# Mutating a helical minibinder against an SCP domain protein

Our target was an SCP domain-containing protein from Streptosporangiales, and the sequence used may represent just one domain of it.

Target sequence: MHSSRLEEFPMRRPLGLLAAATLLATVGAPMSAAQAVTSAAAKVGTAQENMVVRLVNARRAKKKGCRPVKHHPQLHKAARGHSADMAEHHYFSGTSLDGRSFRDRIEEAGFTGGSGFAENIAKGHPTPAKVVQSWMDTPGTKVNIMNCRLTFIGVGAVEDSNGVIHWTQDFAAK

The binder was a 69-residue minibinder built from two helices.

Starting sequence: MTDKEFDDLKDPLFAEMISLVKQFMALHNGLPSMNGEDRARALAEMARLEEQMDEVYRKYAEVQELAEQ

Predicted structure:
């Protein structure tokens, strides 16, 4: 079950290259297994949500000139909040029960300066691989994943009381 | 670069990423039922899988740069 929304992109150039070619190649001590586990715990979303991001980027990487999207804490907050709302109140819609659009949710989460926005939702897929495949199999949701102008993503995955996972992915260009 | 050359370089990387994510999630989903020693080994393997995913992304970046030249 899918829903897709896309809003117009203003024609803005990105603020410059991400490539600060810093020559600070420090040869530090190897990170211990405990430090590696601690570093992984500081990621933006849950393991499940971050694997959606990795799979989205694997799909995008098959298109020439498409850069990976970065998991943004504020887009993640908006997406997880919407998945939680759908899971708790047992509905499936891009519009919240209180009438907020996905754009409203993104702005309320504190994400500013974005120029293009899109959202996909799904429910009932038990794994990151299945939900990303499902979005890729549907043209209306595939177009958002494969839109190379989008630069950020946020993912929410919340299981409802019946064991059904509600998925939201929000994208923005900045 | 031709579309075939691009696909020949990218398709194995894509297949590898799918496999790595599936392995990671299988370990993650099994964590609650593991004892301390098995759990510690699973967490270490999950960290190694993420390093392999990062390596796949570096290879993607290399292919993208070749395609842009």
């Amino acid at each position: 079950m899918h829903s897709s929304r896309l809003e117009e992109f203003p024609m803005r150039r990105p603020l410059g290259l991400l490539a600060a070619a810093t020559l600070l190649a420090t040869v530090g001590a190897p990170m211990s297994a405990a430090q590696a586990v601690t570093s992984a715990a500081a990621k933006v979303g849950t393991a499940q949500e971050n694997m959606v991001v990795r799979l989205v980027n694997a799909r995008r990487a098959k298109k020439k000139g498409c850069r990976p999207v970065k998991h943004h804490p504020q887009l993640h907050k908006a997406a997880r909040g919407h998945s939680a709302d759908m899971a708790e109140h047992h509905y499936f819609s891009g519009t919240s029960l209180d009438g907020r659009s996905f754009r409203d949710r993104i702005e309320e989460a504190g994400f500013t300066g974005g120029s293009g926005f899109a959202e996909n939702i799904a429910k009932g897929h038990p794994t990151p691989a299945k939900v990303v495949q499902s979005w890729m199999d549907t043209p209306g949701t595939k177009v958002n994943i494969m839109n190379c102008r989008l630069t950020f993503i946020g993912v929410g995955a919340v299981e409802d009381s019946n064991g059904v996972i509600h998925w939201t992915q929000d994208f923005a260009a900045k | 670069m031709t579309d075939k050359e691009f696909d020949d370089l990218k398709d194995p990387l894509f297949a590898e990423m799918i496999s790595l994510v599936k392995q990671f999630m299988a370990l993650h989903n099994g964590l609650p039922s593991m004892n301390g020693e098995d759990r510690a080994r699973a967490l270490a393997e999950m960290a190694r899988l993420e390093e392999q995913m990062d390596e796949v992304y570096r290879k993607y970046a290399e292919v993208q740069e070749l395609a842009e030249q």

The site on the target ran along a helix, from a largely nonpolar stretch at Ala47, Met51 and Leu55, past Arg54, Ala58 and Ala61, to a positively charged end at Lys62, Lys63 and Lys64. Lys43 and Pro128 lay at its edges.

Every structure and every effect on binding here came from a computational prediction, and none was measured. Each trial was built on the running best, initially the starting design, and compared with it. All mutations were in the binder.

## 1. His28Phe

His28Phe was predicted to be strongly deleterious. In the binder's first helix, histidine had rested against the target's Ala47, and phenylalanine did the same. The ring lost its polar nitrogens, but the contacts did not explain the penalty.

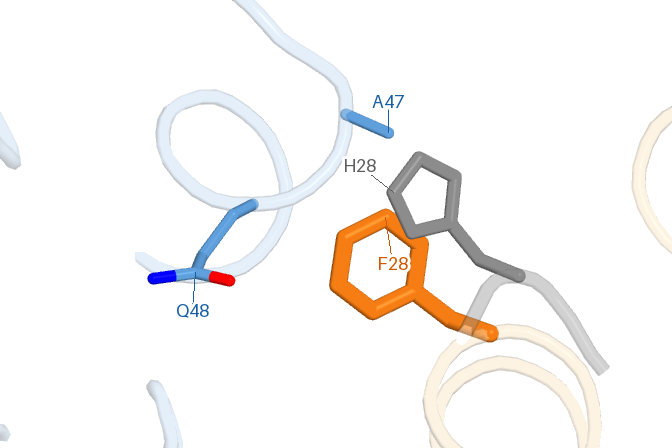
His28Phe beside target Ala47 and Gln48, with the old side chain in gray, the new one in orange and target residues in blue. Throughout, dashed lines are the polar contacts of just the one model drawn; the description keeps to bonds found in a majority of the models.

## 2. Val21Phe

Val21Phe was predicted to diminish binding sharply. Valine, in the first helix, had nestled against the target's Met51 and Leu55, whereas the mutant could not be docked reliably. A rigid aromatic ring was probably too much for that space.

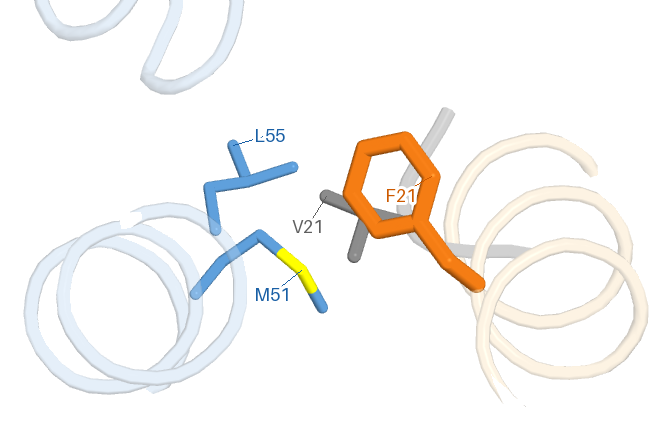
Val21Phe with target Met51 and Leu55.

## 3. Met53Asp and Tyr60Trp

For Met53Asp with Tyr60Trp, the predicted effect was strongly negative. In the second helix, Met53 had lain against the target's Met51 and Arg54, and Tyr60 had covered its Ala58 and Ala61. No dependable binding mode remained. Either a charge in a greasy spot or an oversized ring could have been responsible.

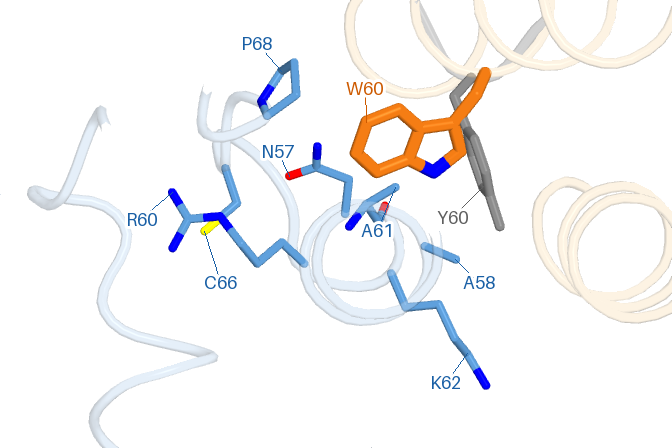
Tyr60Trp, laid onto the earlier design's pose, with target Asn57, Ala58, Arg60, Ala61 and Lys62.

## 4. Tyr57Asp and Glu68Ala

Tyr57Asp with Glu68Ala was predicted to be highly deleterious. Tyr57, in the second helix, had leaned on the target's Arg54 and Asn57 and hydrogen-bonded to the arginine's backbone, while Glu68 had no consistent partner. The mutant's placement was uncertain. Aspartate may have been too short to replace the tyrosine, though neither mutation was tested alone.

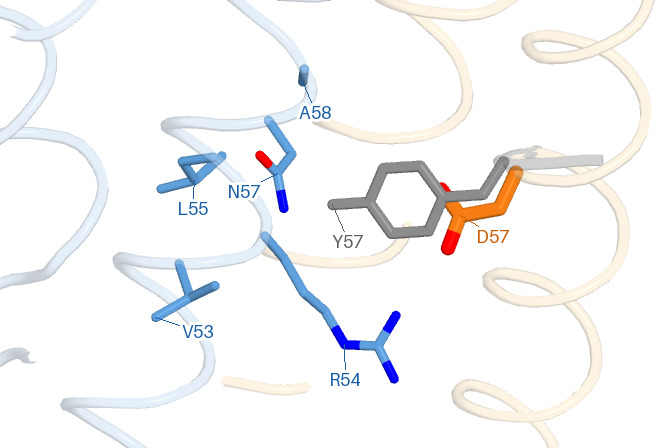
Tyr57Asp, laid onto the earlier design's pose, near target Arg54, Asn57 and Ala58.

## 5. Asp54Thr and Gln64Val

Together, Asp54Thr and Gln64Val were predicted to diminish binding greatly. Both sat in the second helix. Asp54 had formed a salt bridge with the target's Arg54, which threonine only grazed. Gln64 had hydrogen-bonded to the backbone of the target's Lys63 and Gly65, while valine simply touched Lys64. The binder's Met1 and Phe6 also lost contacts in that region. Either lost polar anchor might have accounted for the drop.

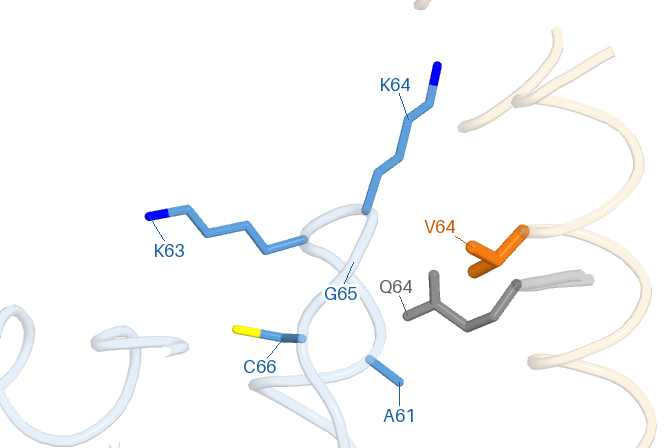
Gln64Val with target Ala61, Lys63, Lys64, Gly65 and Cys66.

## 6. Met1Leu and Leu43His

Met1Leu with Leu43His was predicted to be neutral. At the binder's tip, leucine kept methionine's hydrogen bond to the target's Lys64, as one would expect of a backbone interaction. Leu43, in the second helix, had only brushed the target's Val37, and histidine found no regular partner. Binder Phe6 lost touch with target Lys62 at no apparent cost.

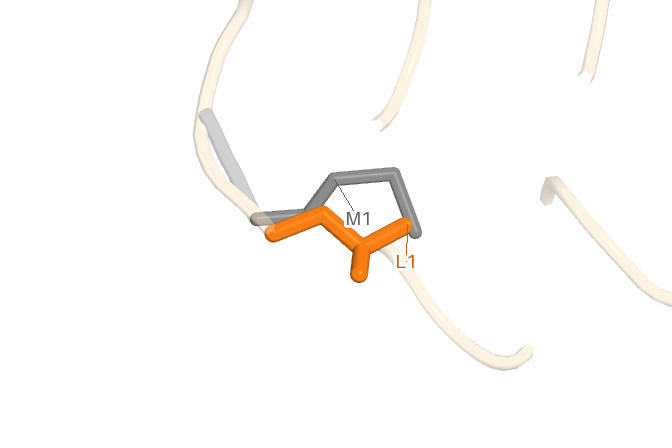
Met1Leu, with no target residue near enough to be drawn.

## 7. Met17Phe

The predicted effect of Met17Phe was strongly negative. From the first helix, methionine had touched the target's Ala58, and phenylalanine reached Arg54 and Leu55 as well. So more contact did not mean a better design. Perhaps the stiff ring crowded a place that a flexible chain fitted comfortably.

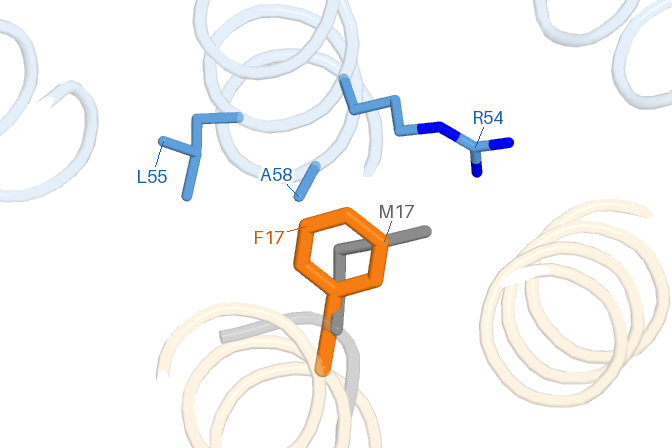
Met17Phe with target Arg54, Leu55 and Ala58.

## 8. Gln64Trp

Gln64Trp was predicted to be deleterious. Tryptophan exchanged glutamine's hydrogen bonds to the backbone of target Lys63 and Gly65 for a bond to the backbone of Ala61, and lay against Lys63 and Lys64. Meanwhile, binder Met1 and Asp3 let go of target Lys64, and binder Phe6 of target Lys62. A slim amide seemed to suit this loop better than a bulky ring.

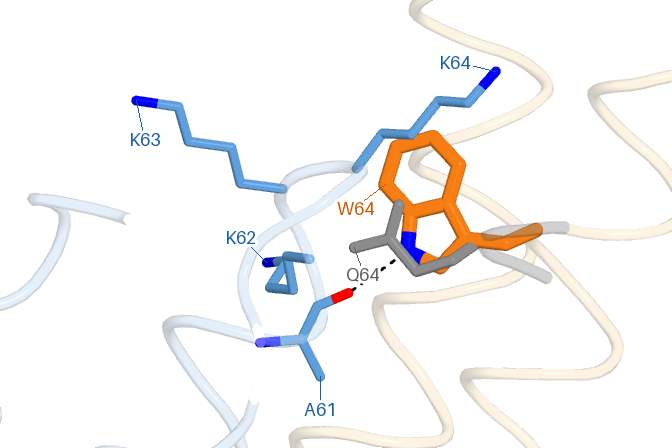
Gln64Trp, with the old binder laid onto the new pose, beside target Ala61, Lys62, Lys63 and Lys64.

## 9. Glu50Val

Glu50Val was predicted to diminish binding severely. Glutamate, in the second helix, had made salt bridges to the target's Lys43 and Arg54. Valine hardly reached Arg54, and the binder shifted position. This single mutation suggested that the charge pairing helped hold the binder in place.

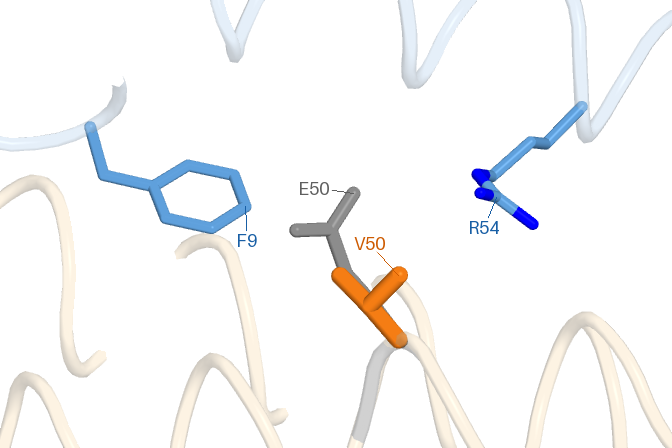
Glu50Val, with the old binder laid onto the new pose, near target Phe9 and Arg54.

## 10. Met25Glu

For Met25Glu, the predicted effect was heavily negative. Methionine, in the first helix, had sat among the target's Gln48, Met51 and Pro128. Glutamate lay instead along Thr127, Pro128 and Ala129, hydrogen-bonding to the backbone of Ala129. The binder moved, its His28 sliding from target Ala47 to Gln48 and its Tyr57 from target Arg54 to Pro68. A charge apparently could not replace the nonpolar contact with Met51.

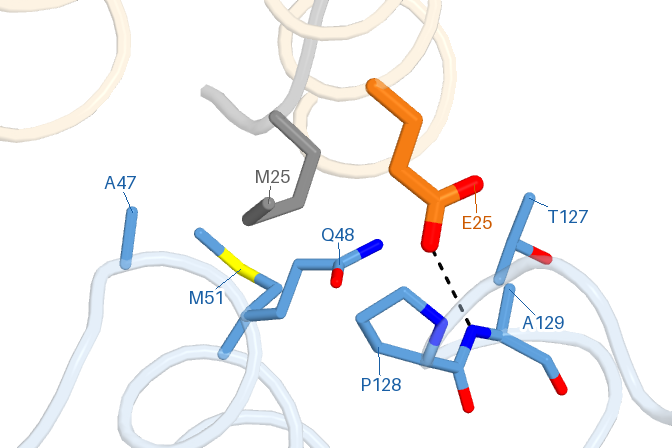
Met25Glu with target Gln48, Met51, Thr127, Pro128 and Ala129.

## 11. Tyr60Phe

Tyr60Phe was predicted to be beneficial, and it became the running best. The ring still covered the target's Ala58 and Ala61, although the binder's position shifted. Removing the hydroxyl may have given a better match to those small nonpolar residues, but the contacts alone did not settle the reason.

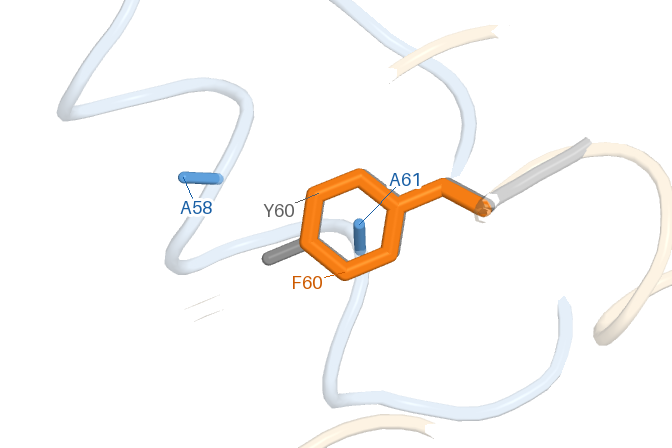
Tyr60Phe, with the old binder laid onto the new pose, over target Ala58 and Ala61.

## 12. Phe6Trp and His28Trp

Phe6Trp with His28Trp was predicted to be strongly deleterious. At opposite ends of the first helix, Phe6 had lain along the target's Lys62, Lys63 and Lys64, and His28 against its Ala47. With both enlarged, no trustworthy complex emerged. The result echoed His28Phe, although either tryptophan could have caused it.

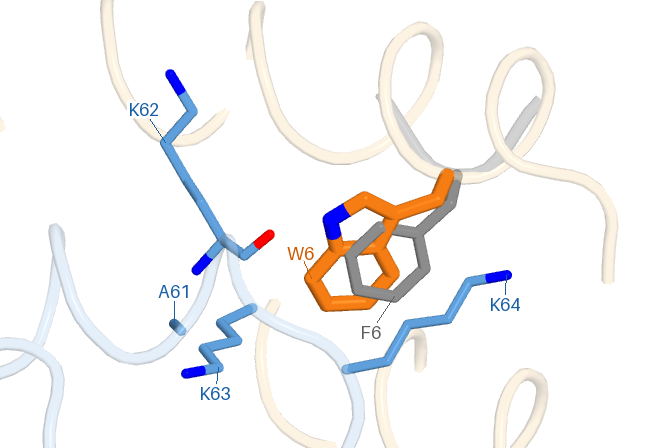
Phe6Trp, laid onto the earlier design's pose, with target Ala61, Lys62, Lys63 and Lys64.

## 13. Phe14Ile and Tyr57Glu

Phe14Ile with Tyr57Glu was predicted to boost binding, and both were carried into the running best. Phe14, in the first helix, had spanned the target's Ala58, Arg59 and Lys62, whereas isoleucine touched only Lys62. Glu57 traded tyrosine's contacts for a salt bridge with target Arg54. The binder's Asp7 also gained a salt bridge to target Lys62, while its Lys10 and Met17 settled against target Ala61 and Arg54, respectively.

Glutamate's longer reach might explain the contrast with aspartate in trial 4. However, the accompanying mutations differed, and neither change here could be credited alone.

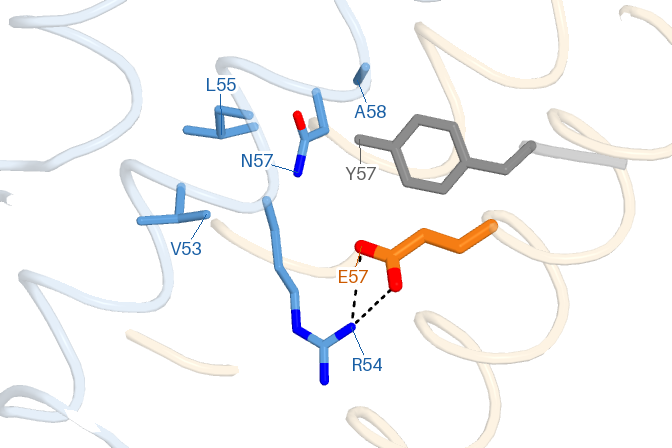
Tyr57Glu with target Arg54, Asn57 and Ala58.

## 14. Phe60Leu

Phe60Leu was predicted to be neutral, so phenylalanine stayed. Leucine kept the contact with target Ala61 but not Ala58. The binder's Asp7 lost its salt bridge, and its Lys10 gave up a hydrogen bond to target Ala61 while gaining contact with Lys62. A medium-sized nonpolar side chain appeared sufficient here.

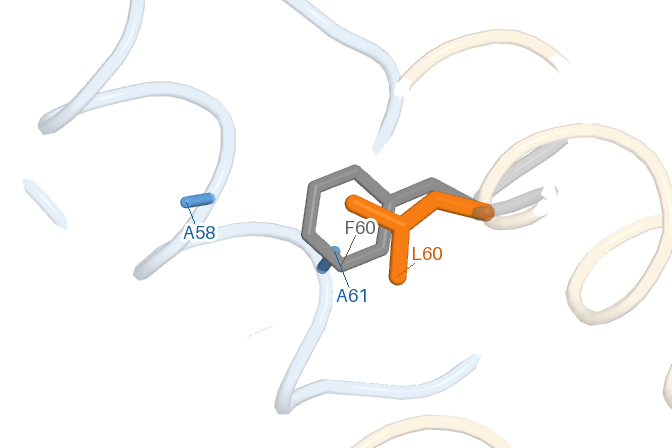
Phe60Leu with target Ala58 and Ala61.

## 15. Ile18Ala and Val21Leu

Ile18Ala with Val21Leu left predicted binding essentially unchanged and was not kept. In the first helix, Ile18 had touched the target's Leu55, and alanine made no lasting contact. Leu21 stayed on Leu55 but exchanged target Met51 for Arg54. Nearby contacts rearranged, with binder His28 reaching target Met51 and binder Lys10 moving from target Ala61 to Lys62. Position 21 thus accepted a modestly larger aliphatic residue, at least beside a smaller neighbor.

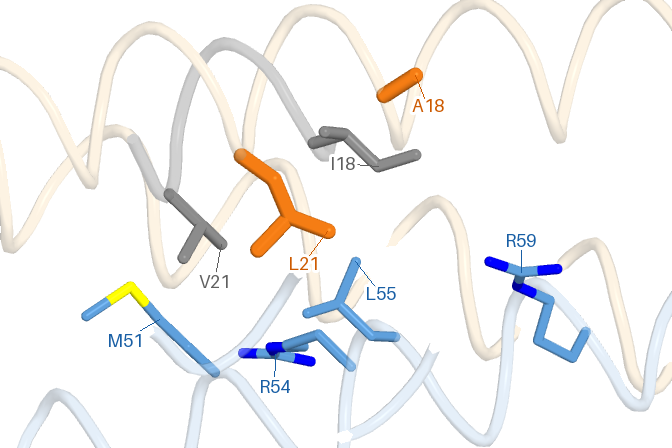
Val21Leu and Ile18Ala with target Met51, Arg54, Leu55 and Arg59.

## 16. Phe6Glu and Asp7Gln

The predicted effect of Phe6Glu with Asp7Gln was neutral, and the running best stood. Glu6 replaced the ring's contacts along the target's lysines with a salt bridge to Lys64. Gln7 replaced a salt bridge to target Lys62 by resting against it and hydrogen-bonding to its backbone. Binder Met1 and Gln64 lost hydrogen bonds to the adjoining loop, so gains and losses may have cancelled.

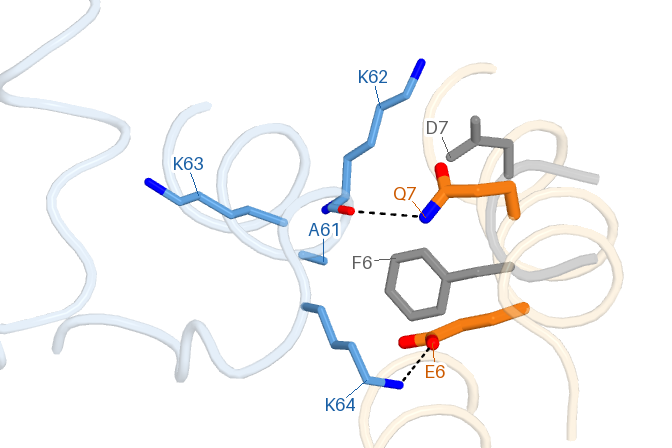
Phe6Glu and Asp7Gln with target Ala61, Lys62, Lys63 and Lys64.

## 17. Lys10Glu and Ile18Phe

Lys10Glu with Ile18Phe was predicted to be neutral and was not adopted. In the first helix, Glu10 still touched the target's Ala61 but lacked lysine's hydrogen bond to its backbone. Phe18 extended from target Leu55 to Arg59 and Ala129. Farther away, binder Ala67 met target Lys64, while binder Gln64 and Glu68 lost their links to target Cys66 and Arg67. Position 18 seemed to have room for a ring, with no net gain in this pairing.

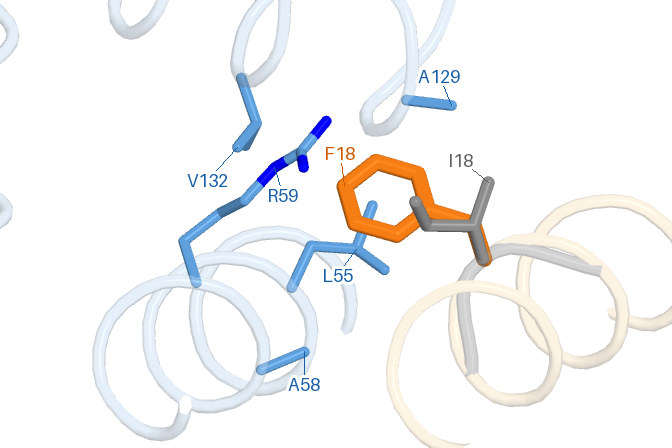
Ile18Phe with target Leu55, Ala58, Arg59, Ala129 and Val132.

## What the predictions favored

The best design overall came from trial 13 and carried Phe14Ile, Tyr57Glu and Tyr60Phe. Its interface was modelled with confidence, and it was predicted to bind far better than the starting design.

Final sequence: MTDKEFDDLKDPLIAEMISLVKQFMALHNGLPSMNGEDRARALAEMARLEEQMDEVERKFAEVQELAEQ

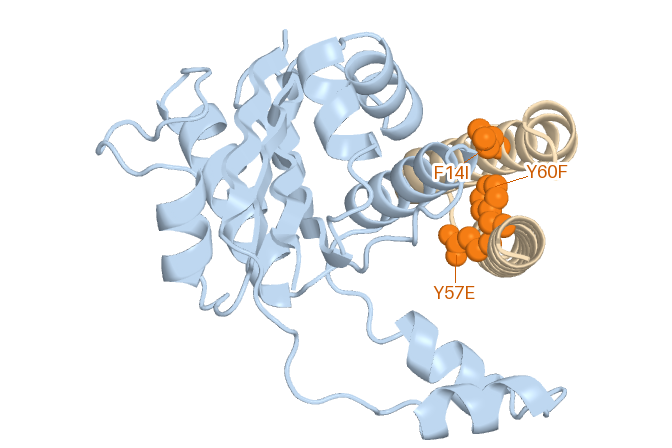
The final complex, with the target in pale blue, the binder in pale orange and the side chains that differ from the start as orange spheres.

The predictions favored acidic side chains around the target's Arg54, supplied by binder Glu50, Asp54 and Glu57, with the most direct evidence for Glu50. They also favored a nonpolar surface facing the target's Met51, Leu55 and Ala58, formed by binder Met17, Val21, Phe24, Met25 and Met53. Position 60 did best with phenylalanine or leucine, and position 28 with its original histidine. At the lysine-rich end, the best design used binder Ile14 against target Lys62, aspartates to pair with the lysines, and Gln64 to hydrogen-bond to the backbone. Binder positions 1, 6, 7, 10, 18 and 43 tolerated change in some pairings.

The changes to avoid, by these predictions, were phenylalanine at binder positions 17, 21 and 28, tryptophan at 64, an acid at 25, and loss of the acid at 50. Overall, this target favored well-placed negative charges beside a snug nonpolar patch, and extra bulk brought no predicted gain.